Student: The target is a DUF1508 domain-containing protein from Methylobacterium.

Target sequence: MTNEIPHPYEIEVLPLEKPAGAYRWVLRRGGKLLERSDRPHPSEEKAWASAVKALEGDLTPTGRRR

Starting antibody Fv: VH: QVQLQESGPGLVKPSETLSLTCTVSGGSIFDEDIYWGWIRQPPGKGLEWIGSIFVSGSTNYNPSLKSRVTISVDTSKNQFSLKMNSMTAADTAVYYCARQFKLIKKSGEPMTLHVSFYWGQGTLVTVSS VL: QSALTQPPSVSGAPGQRVAISCTGSSANIGARNGVHWYQQLPRTAPKLLIYGNSFRRSGVPDRFSGSQSGTSASLVITGLQPEDEADYFCQSFDTSLNARVFGTGTKVTVL

Predicted structure:
């Protein structure tokens, strides 16, 4: 709705301690939390792929949930 | 599912202006976090980015083309457009529209990603005298 | 033109490994802007395979992998299949030009 300044999407992938060797992700826009992983991922690569897929879902269709 | 479709003339005379439109379906062009872009490919050759537009109207153009390119949005029609002046035979190409993202990777090796996630099918534009 | 440089063609038999190089500069690949790879099948639009150097887009087989070192990047296809015959383009962002820049393209031929 109000978007006077473009803010890039930001994805961060972080290791989990439980279970060790797994990863989680956080999706933000301009520092604000939009979404986070709902399960552990077995690698950084898979966590990233999950996060990008979630981004694509939030953007398509745009504004559907808002 | 987001789909993009280019439309416009397939033939343009030298020195004239190319005008192409990209119609977006399955999603709104008013996506405030998305760039909408144009990319071209001369037959049998590589890809060249022309420019991108953000929904606010902010544009970024390939410096080599900037003097003759205008990209605009029409939110009432869910479309964005390309105008390119002073066409020459060197501008003969397939023209693609694209839905593009800017992503910041904040972990490990930080990176800024400028990625074209969705492409239209392309339209051939021939510049012929 | 400040295109990224790729070999014009590479070839391999089914099941073999092929690698495609993408050579840039400190202003693009070397500037932490990531390298993305697009597959273009004959008479079709490019499709994103790999983004951010090494991350496979959902649905892309794990026989495709990417890497980056310094000012260069590589796409590797293992277990080469007939359907992999296509043109492949790398892409990055050039900070000095403030522009997206594509590689010159590589045709992969499956023998």
């Amino acid at each position: 709705m109000t978007n006077e300044i473009p803010h890039p999407y930001e994805i961060e992938v972080l290791p989990l301690e439980k279970p060790a060797g797994a990863y989680r992700w956080v999706l933000r826009r301009g520092g604000k939390l939009l979404e986070r992983s709902d399960r552990p991922h077995p690698s950084e690569e898979k966590a990233w792929a999950s996060a990008v897929k979630a981004l694509e879902g939030d953007l398509t269709p745009t504004g559907r949930r808002r | 599912q987001v789909q993009l479709q280019e439309s416009g003339p397939g033939l343009v005379k030298p020195s004239e202006t190319l005008s192409l439109t990209c119609t977006v379906s399955g999603g709104s062009i008013f996506d405030e976090d998305i760039y909408w872009g144009w990319i071209r490919q001369p037959p049998g050759k590589g890809l060249e980015w022309i420019g991108s537009i953000f929904v606010s109207g902010s544009t970024n153009y390939n410096p080599s083309l900037k003097s003759r390119v205008t990209i605009s949005v029409d939110t009432s029609k869910n479309q964005f457009s390309l105008k390119m002046n002073s066409m020459t035979a060197a501008d003969t190409a397939v023209y693609y529209c694209a839905r593009q993202f800017k992503l910041i990777k904040k972990s490990g090796e930080p990176m800024t990603l400028h990625v074209s996630f969705y492409w239209g099918q392309g339209t051939l534009v021939t510049v012929s005298s | 033109q400040s295109a990224l440089t790729q070999p014009p063609s590479v070839s391999g038999a089914p099941g073999q490994r092929v690698a495609i190089s993408c050579t840039g500069s400190s202003a693009n690949i070397g500037a932490r802007n990531g390298v993305h790879w697009y597959q273009q099948l004959p008479r079709t639009a490019p499709k994103l395979l790999i983004y951010g150097n090494s991350f496979r887009r959902s649905g892309v087989p794990d026989r495709f992998s990417g890497s980056q070192s310094g000012t260069s990047a590589s796409l590797v296809i293992t277990g080469l299949q007939p359907e992999d015959e296509a043109d492949y383009f790398c892409q990055s962002f050039d900070t000095s030009l403030n522009a997206r820049v594509f590689g010159t393209g590589t045709k992969v031929t499956v023998l």

All structures and outcomes discussed here are computed predictions, not laboratory measurements.

Numbering sequentially along each chain, the first step puts tyrosine in place of VH Phe54 and lysine in place of VH Ser107. What happens?

Tutor: VH Phe54 rests on the target's Pro6, and VH Ser107 hydrogen-bonds to the backbone of the target's Val13. The pair ranks better and is carried forward. In a shifted pose, the tyrosine covers target Ile5 as well as Pro6, and the lysine forms a salt bridge with target Glu44. Either could explain the gain.

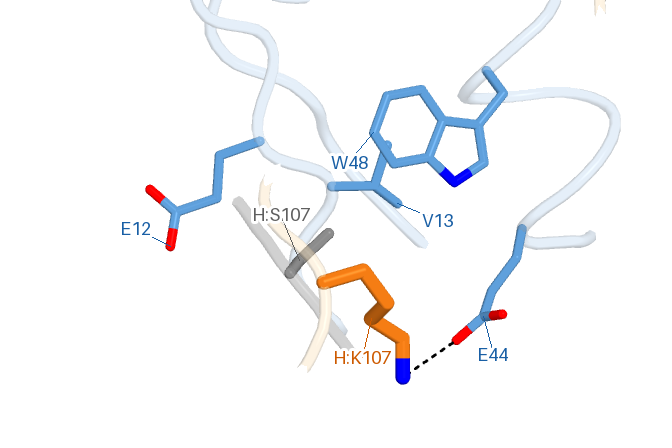
Lysine in place of VH Ser107, with the old side chain gray, the new one orange, and target Glu12, Val13, Glu44 and Trp48 blue. Throughout, dashed lines are the polar contacts of just the one model drawn; the text follows the consensus of the predictions, so the two can differ.

Student: What about asparagine in place of the new VH Tyr54?

Tutor: That removes the ring lying against target Ile5 and Pro6. It is a predicted loss, so tyrosine stays. Asparagine finds no lasting contact, probably because it is too short and polar for this nonpolar patch.

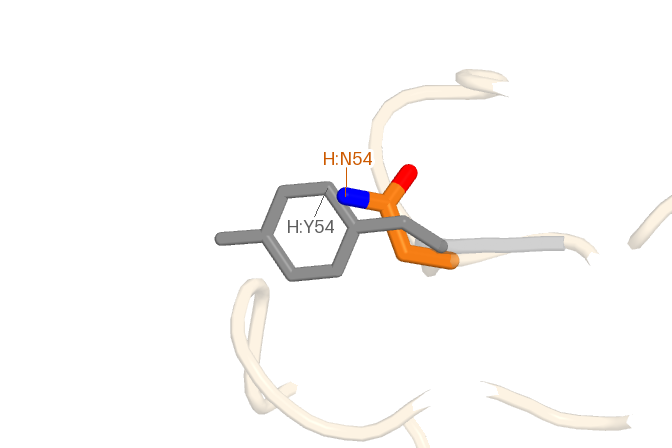
Asparagine in place of VH Tyr54, with the old binder laid onto the new pose.

Student: And leucine in place of VH Phe117, with lysine in place of VL Ser58?

Tutor: The phenylalanine touches target Glu56 and Leu59, while the serine hydrogen-bonds to that same glutamate. This step ranks far worse. Leucine retains only the Leu59 contact, and lysine keeps the backbone hydrogen bond but loses the one from the side chain. A small hydroxyl may suit this spot better than a long, charged chain, though neither change is tested alone.

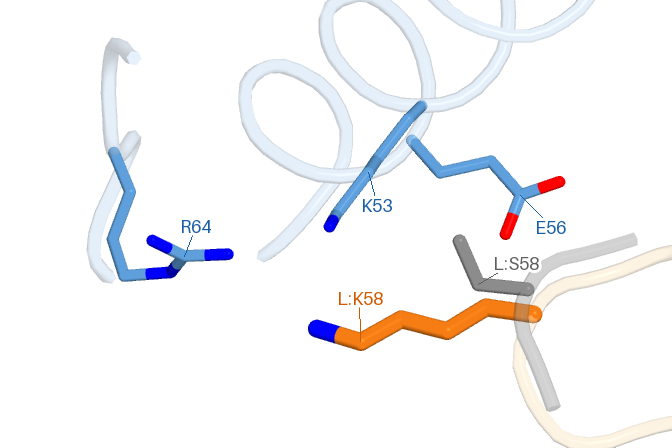
Lysine in place of VL Ser58, with target Lys53, Glu56 and Arg64.

Student: How does methionine in place of VH Phe101 fare?

Tutor: The ring sits among target Tyr9, Leu55 and Leu59. Replacing it brings a large predicted loss, and the antibody can no longer be placed reliably. Methionine is also hydrophobic, so the likely lesson is that this site needs the breadth and rigidity of a ring.

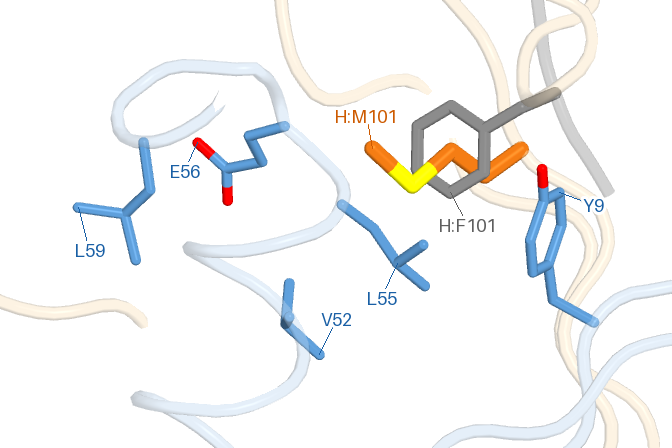
Methionine in place of VH Phe101, with target Tyr9, Leu55 and Leu59.

Student: Next comes valine in place of VH Lys102, with threonine in place of VH Phe117.

Tutor: The lysine lies against target Pro8 and pairs its backbone with target Tyr9; the phenylalanine meets target Glu56 and Leu59. The result is a much poorer predicted binder. The pose moves, leaving valine on target Ile5 and threonine on Glu56, and VH Arg99 loses its hydrogen bond to the Leu59 backbone. Disturbed backbone pairing may be responsible, but the two changes cannot be separated.

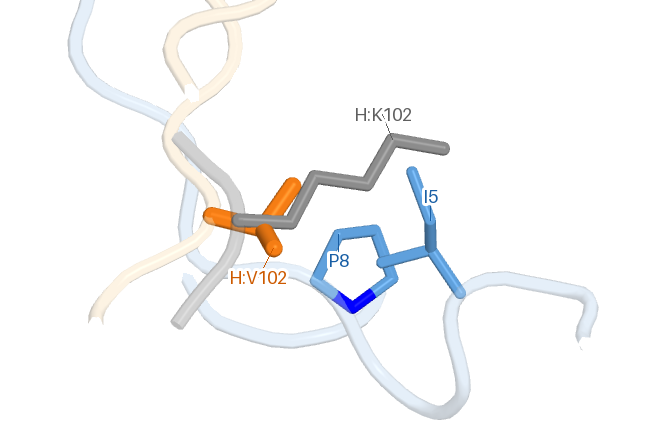
Valine in place of VH Lys102, with target Ile5 and Pro8.

Student: What of asparagine in place of VH Leu103 and aspartate in place of VH Lys105?

Tutor: The leucine nestles against target Tyr9, Glu10, Ile11 and Leu55, and the lysine lies along target Trp48. Together the changes are computed to be strongly unfavorable. No dependable pose emerges. Presumably, short polar groups are costly to pull out of water and cover these largely nonpolar surfaces poorly.

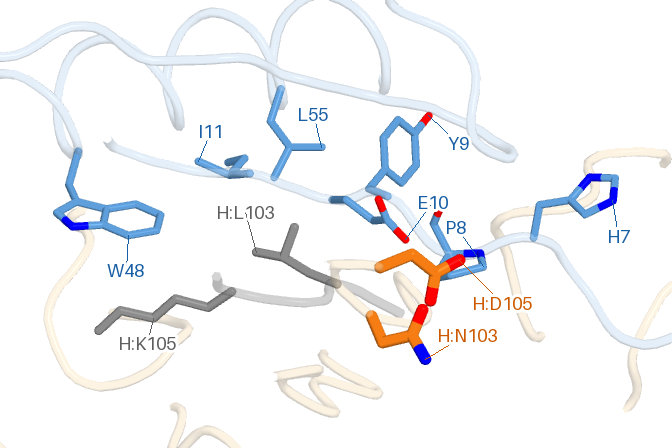
Asparagine in place of VH Leu103 and aspartate in place of VH Lys105, laid onto the earlier pose beside target Tyr9, Ile11, Trp48 and Leu55.

Student: Suppose aspartate goes in place of VH Tyr54.

Tutor: Again the contact with target Ile5 and Pro6 is at stake. The variant ranks worse. Aspartate only grazes target Glu4 and Pro6. Repulsion from the glutamate may contribute, but neutral asparagine also loses ground, so the missing ring is the simpler explanation.

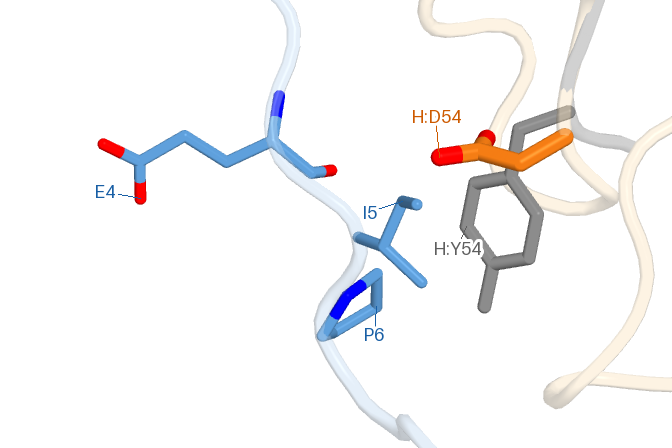
Aspartate in place of VH Tyr54, with target Glu4, Ile5 and Pro6.

Student: And arginine in place of VL Tyr51?

Tutor: This framework tyrosine leans on target Val52 and hydrogen-bonds to target Glu56. The predicted loss is large, and the pose is too uncertain to read. Arginine could in principle pair with the glutamate, but it probably cannot reproduce a ring and hydroxyl fitted against the helix.

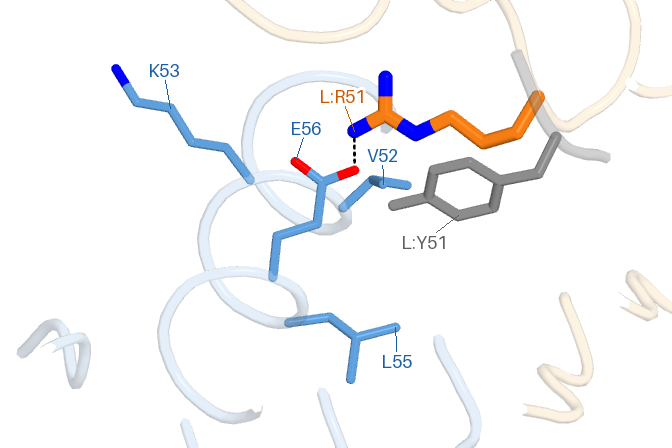
Arginine in place of VL Tyr51, with target Val52, Lys53, Leu55 and Glu56.

Student: What does glycine in place of VH Asp33 do?

Tutor: The aspartate forms a salt bridge with target Arg29. Removing it is computed to be favorable, and this becomes the best design so far. Glycine just brushes target His7, Pro8, Tyr9 and Arg29, while VH Glu32 settles against that arginine. The salt bridges from VH Asp31 to Arg29 and from VH Lys107 to target Glu44 also disappear. The contacts do not readily explain the gain; perhaps glycine lets the loop sit with less strain.

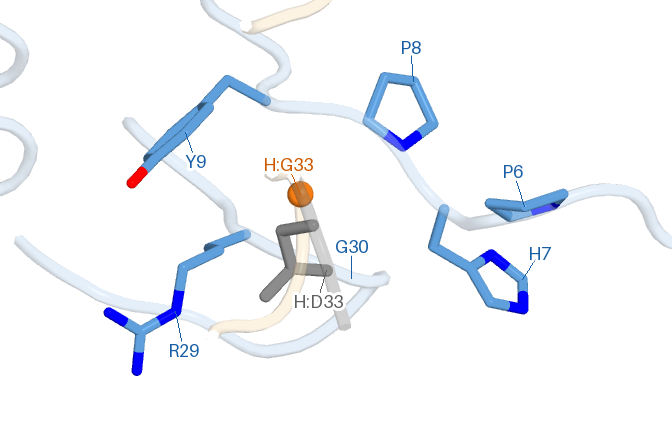
Glycine in place of VH Asp33, with target His7, Pro8, Tyr9 and Arg29.

Student: How about arginine in place of VH Ser58, plus glycine in place of VH Lys106?

Tutor: The serine has no stable contact, whereas the lysine lies across target Glu10 and Glu12 and pairs with the backbone of target Ile11. This is a poorer predicted binder. Arginine gains a salt bridge to target Glu4, and glycine preserves only the backbone bond. Losing a positive side chain between two glutamates plausibly outweighs the new bridge.

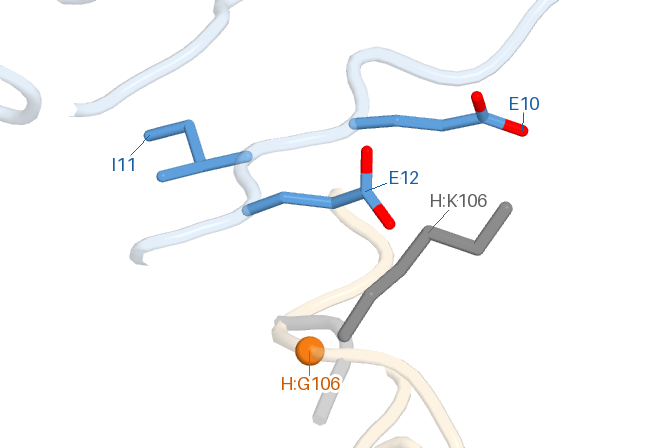
Glycine in place of VH Lys106, with target Glu10, Ile11 and Glu12.

Student: And leucine in place of VH Lys105?

Tutor: The lysine's partner is target Trp48. The change gives a predicted gain and joins the best design so far. Leucine meets the same tryptophan, VH Lys107 moves onto it too, and VH Gly26 gains a backbone hydrogen bond to target Thr62. Leucine likely covers the indole ring without bringing a charge that needs water.

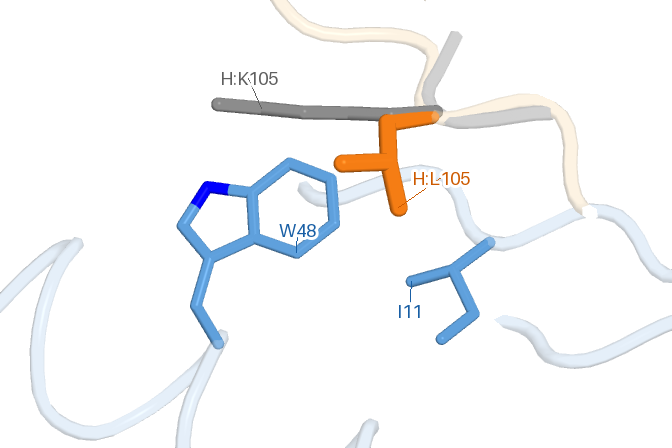
Leucine in place of VH Lys105, with target Ile11 and Trp48.

Student: What follows from tyrosine in place of VL Phe93?

Tutor: The phenylalanine has no persistent contact with the target. The ranking is essentially unchanged, so the change is not kept. Tyrosine makes none either, suggesting that its hydroxyl has no partner there.

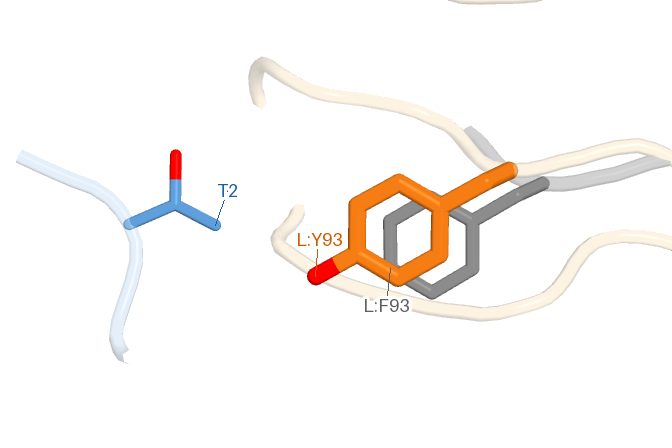
Tyrosine in place of VL Phe93, with target Thr2.

Student: Aspartate in place of VH Ser56?

Tutor: That serine has no regular partner on the target. The variant ranks about level, and serine remains. Aspartate also finds none, so its charge probably stays in water.

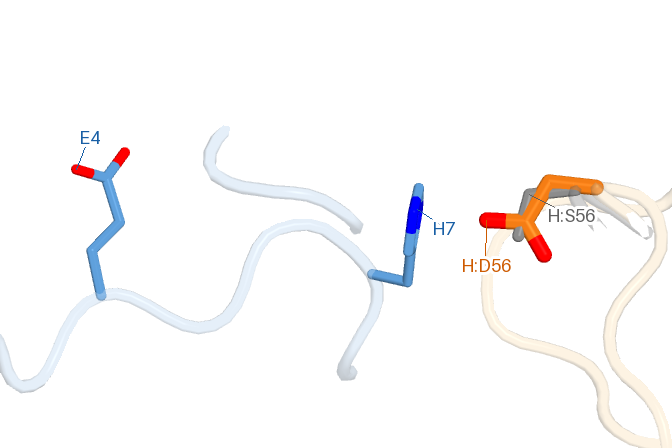
Aspartate in place of VH Ser56, with target Glu4 and His7.

Student: What about glycine in place of VH Val55, with threonine in place of VL Ser54?

Tutor: Neither original residue engages the target consistently. There is no clear predicted gain or loss, and both originals stay. The replacements likewise remain out of steady contact.

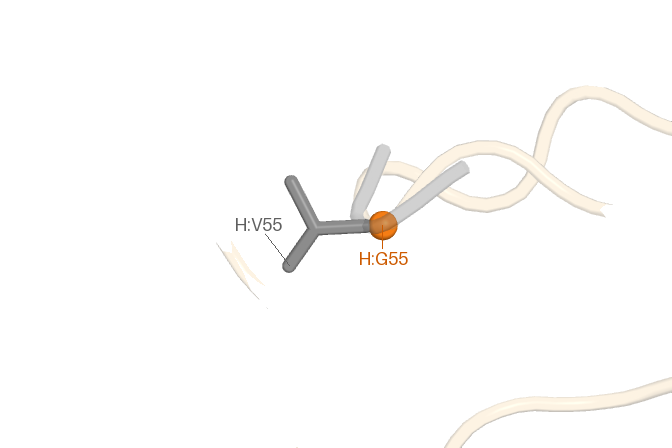
Glycine in place of VH Val55.

Student: And arginine in place of VL Thr95?

Tutor: The threonine makes no lasting contact. The change is computed to be roughly neutral and is left behind. Even arginine's length apparently brings no partner within reach.

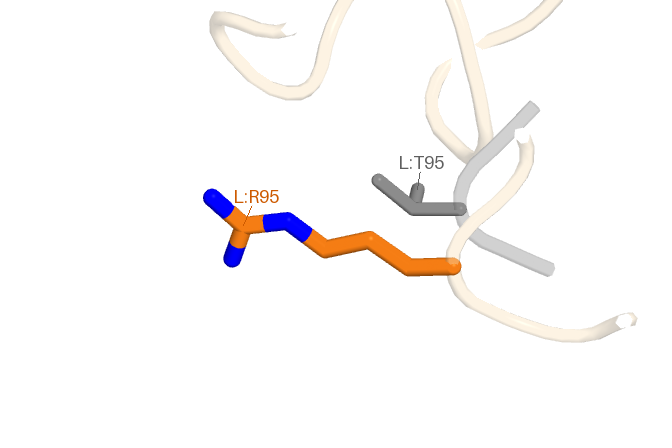
Arginine in place of VL Thr95.

Student: How does aspartate in place of VH Phe117 fare?

Tutor: The ring still lies against target Glu56 and Leu59. The variant ranks about the same, and phenylalanine is retained. Aspartate only skims Leu59, and other contacts lapse, including a hydrogen bond from VL Ser58 to Glu56, so the contacts do not explain this tolerance. It hints that the earlier losses involving this position owe more to the accompanying changes at VL Ser58 and VH Lys102, without proving it.

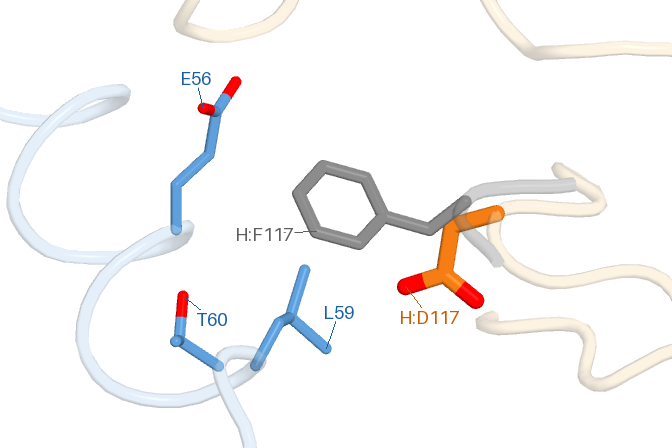
Aspartate in place of VH Phe117, with target Glu56, Leu59 and Thr60.

Student: What about proline in place of VH Leu105, with valine in place of VL Tyr51?

Tutor: The leucine covers target Trp48, and the tyrosine touches target Val52 and hydrogen-bonds to target Glu56. The pair ranks far worse. In an altered pose, proline still meets Trp48, but valine merely grazes that residue and has none of the tyrosine's contacts. VH Phe101 also leaves target Leu59. Proline may distort the loop and valine may be too short, with the share of each unknown.

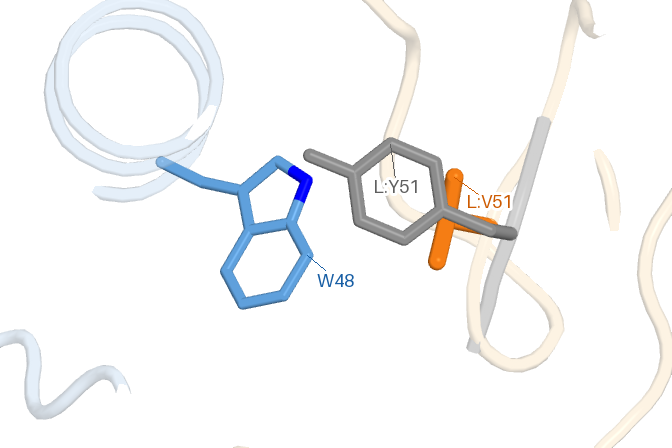
Valine in place of VL Tyr51, with target Trp48 and the old binder laid onto the new pose.

Student: Which design is best overall?

Tutor: The one with glycine in place of VH Asp33, tyrosine in place of VH Phe54, leucine in place of VH Lys105 and lysine in place of VH Ser107. It ranks far better than the start, and its interface is predicted with confidence.

Final design: VH: QVQLQESGPGLVKPSETLSLTCTVSGGSIFDEGIYWGWIRQPPGKGLEWIGSIYVSGSTNYNPSLKSRVTISVDTSKNQFSLKMNSMTAADTAVYYCARQFKLILKKGEPMTLHVSFYWGQGTLVTVSS VL: QSALTQPPSVSGAPGQRVAISCTGSSANIGARNGVHWYQQLPRTAPKLLIYGNSFRRSGVPDRFSGSQSGTSASLVITGLQPEDEADYFCQSFDTSLNARVFGTGTKVTVL

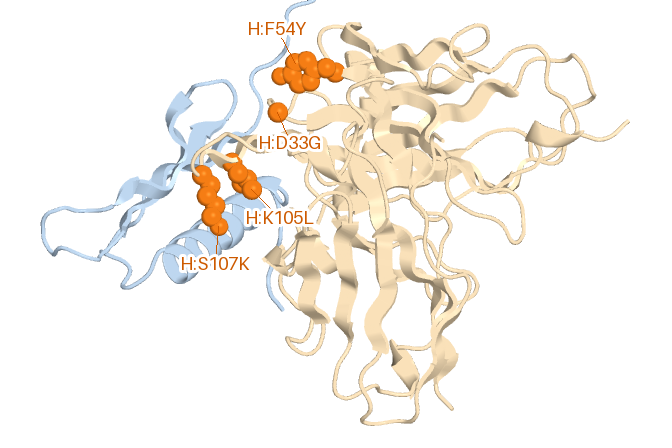
The whole final complex, with the target pale blue, the binder pale orange, and side chains that differ from the start as orange spheres.

Student: So what does this target want from a binder?

Tutor: The predictions favor a loop, VH Lys102 through Lys106, whose backbone pairs with the target's strand at Tyr9 and Ile11. Around it they favor nonpolar side chains: an aromatic ring at VH 101 and probably leucine at VH 103 against target Tyr9 and Leu55, and leucine at VH 105 on target Trp48. Lysine at VH 106 appears to suit target Glu10 and Glu12.

On the flanks, they favor a ring at VH 54 over target Pro6, tyrosine at VL 51 against target Val52 and Glu56, and possibly serine at VL 58. Glycine is preferred to aspartate at VH 33, while VH 117 can do without its ring in at least one case.

They argue against replacing the rings at VH 54, VH 101 and VL 51, putting short polar residues on the nonpolar patches, or judging a change by its salt bridges alone. Changes at positions that stay out of contact make little predicted difference.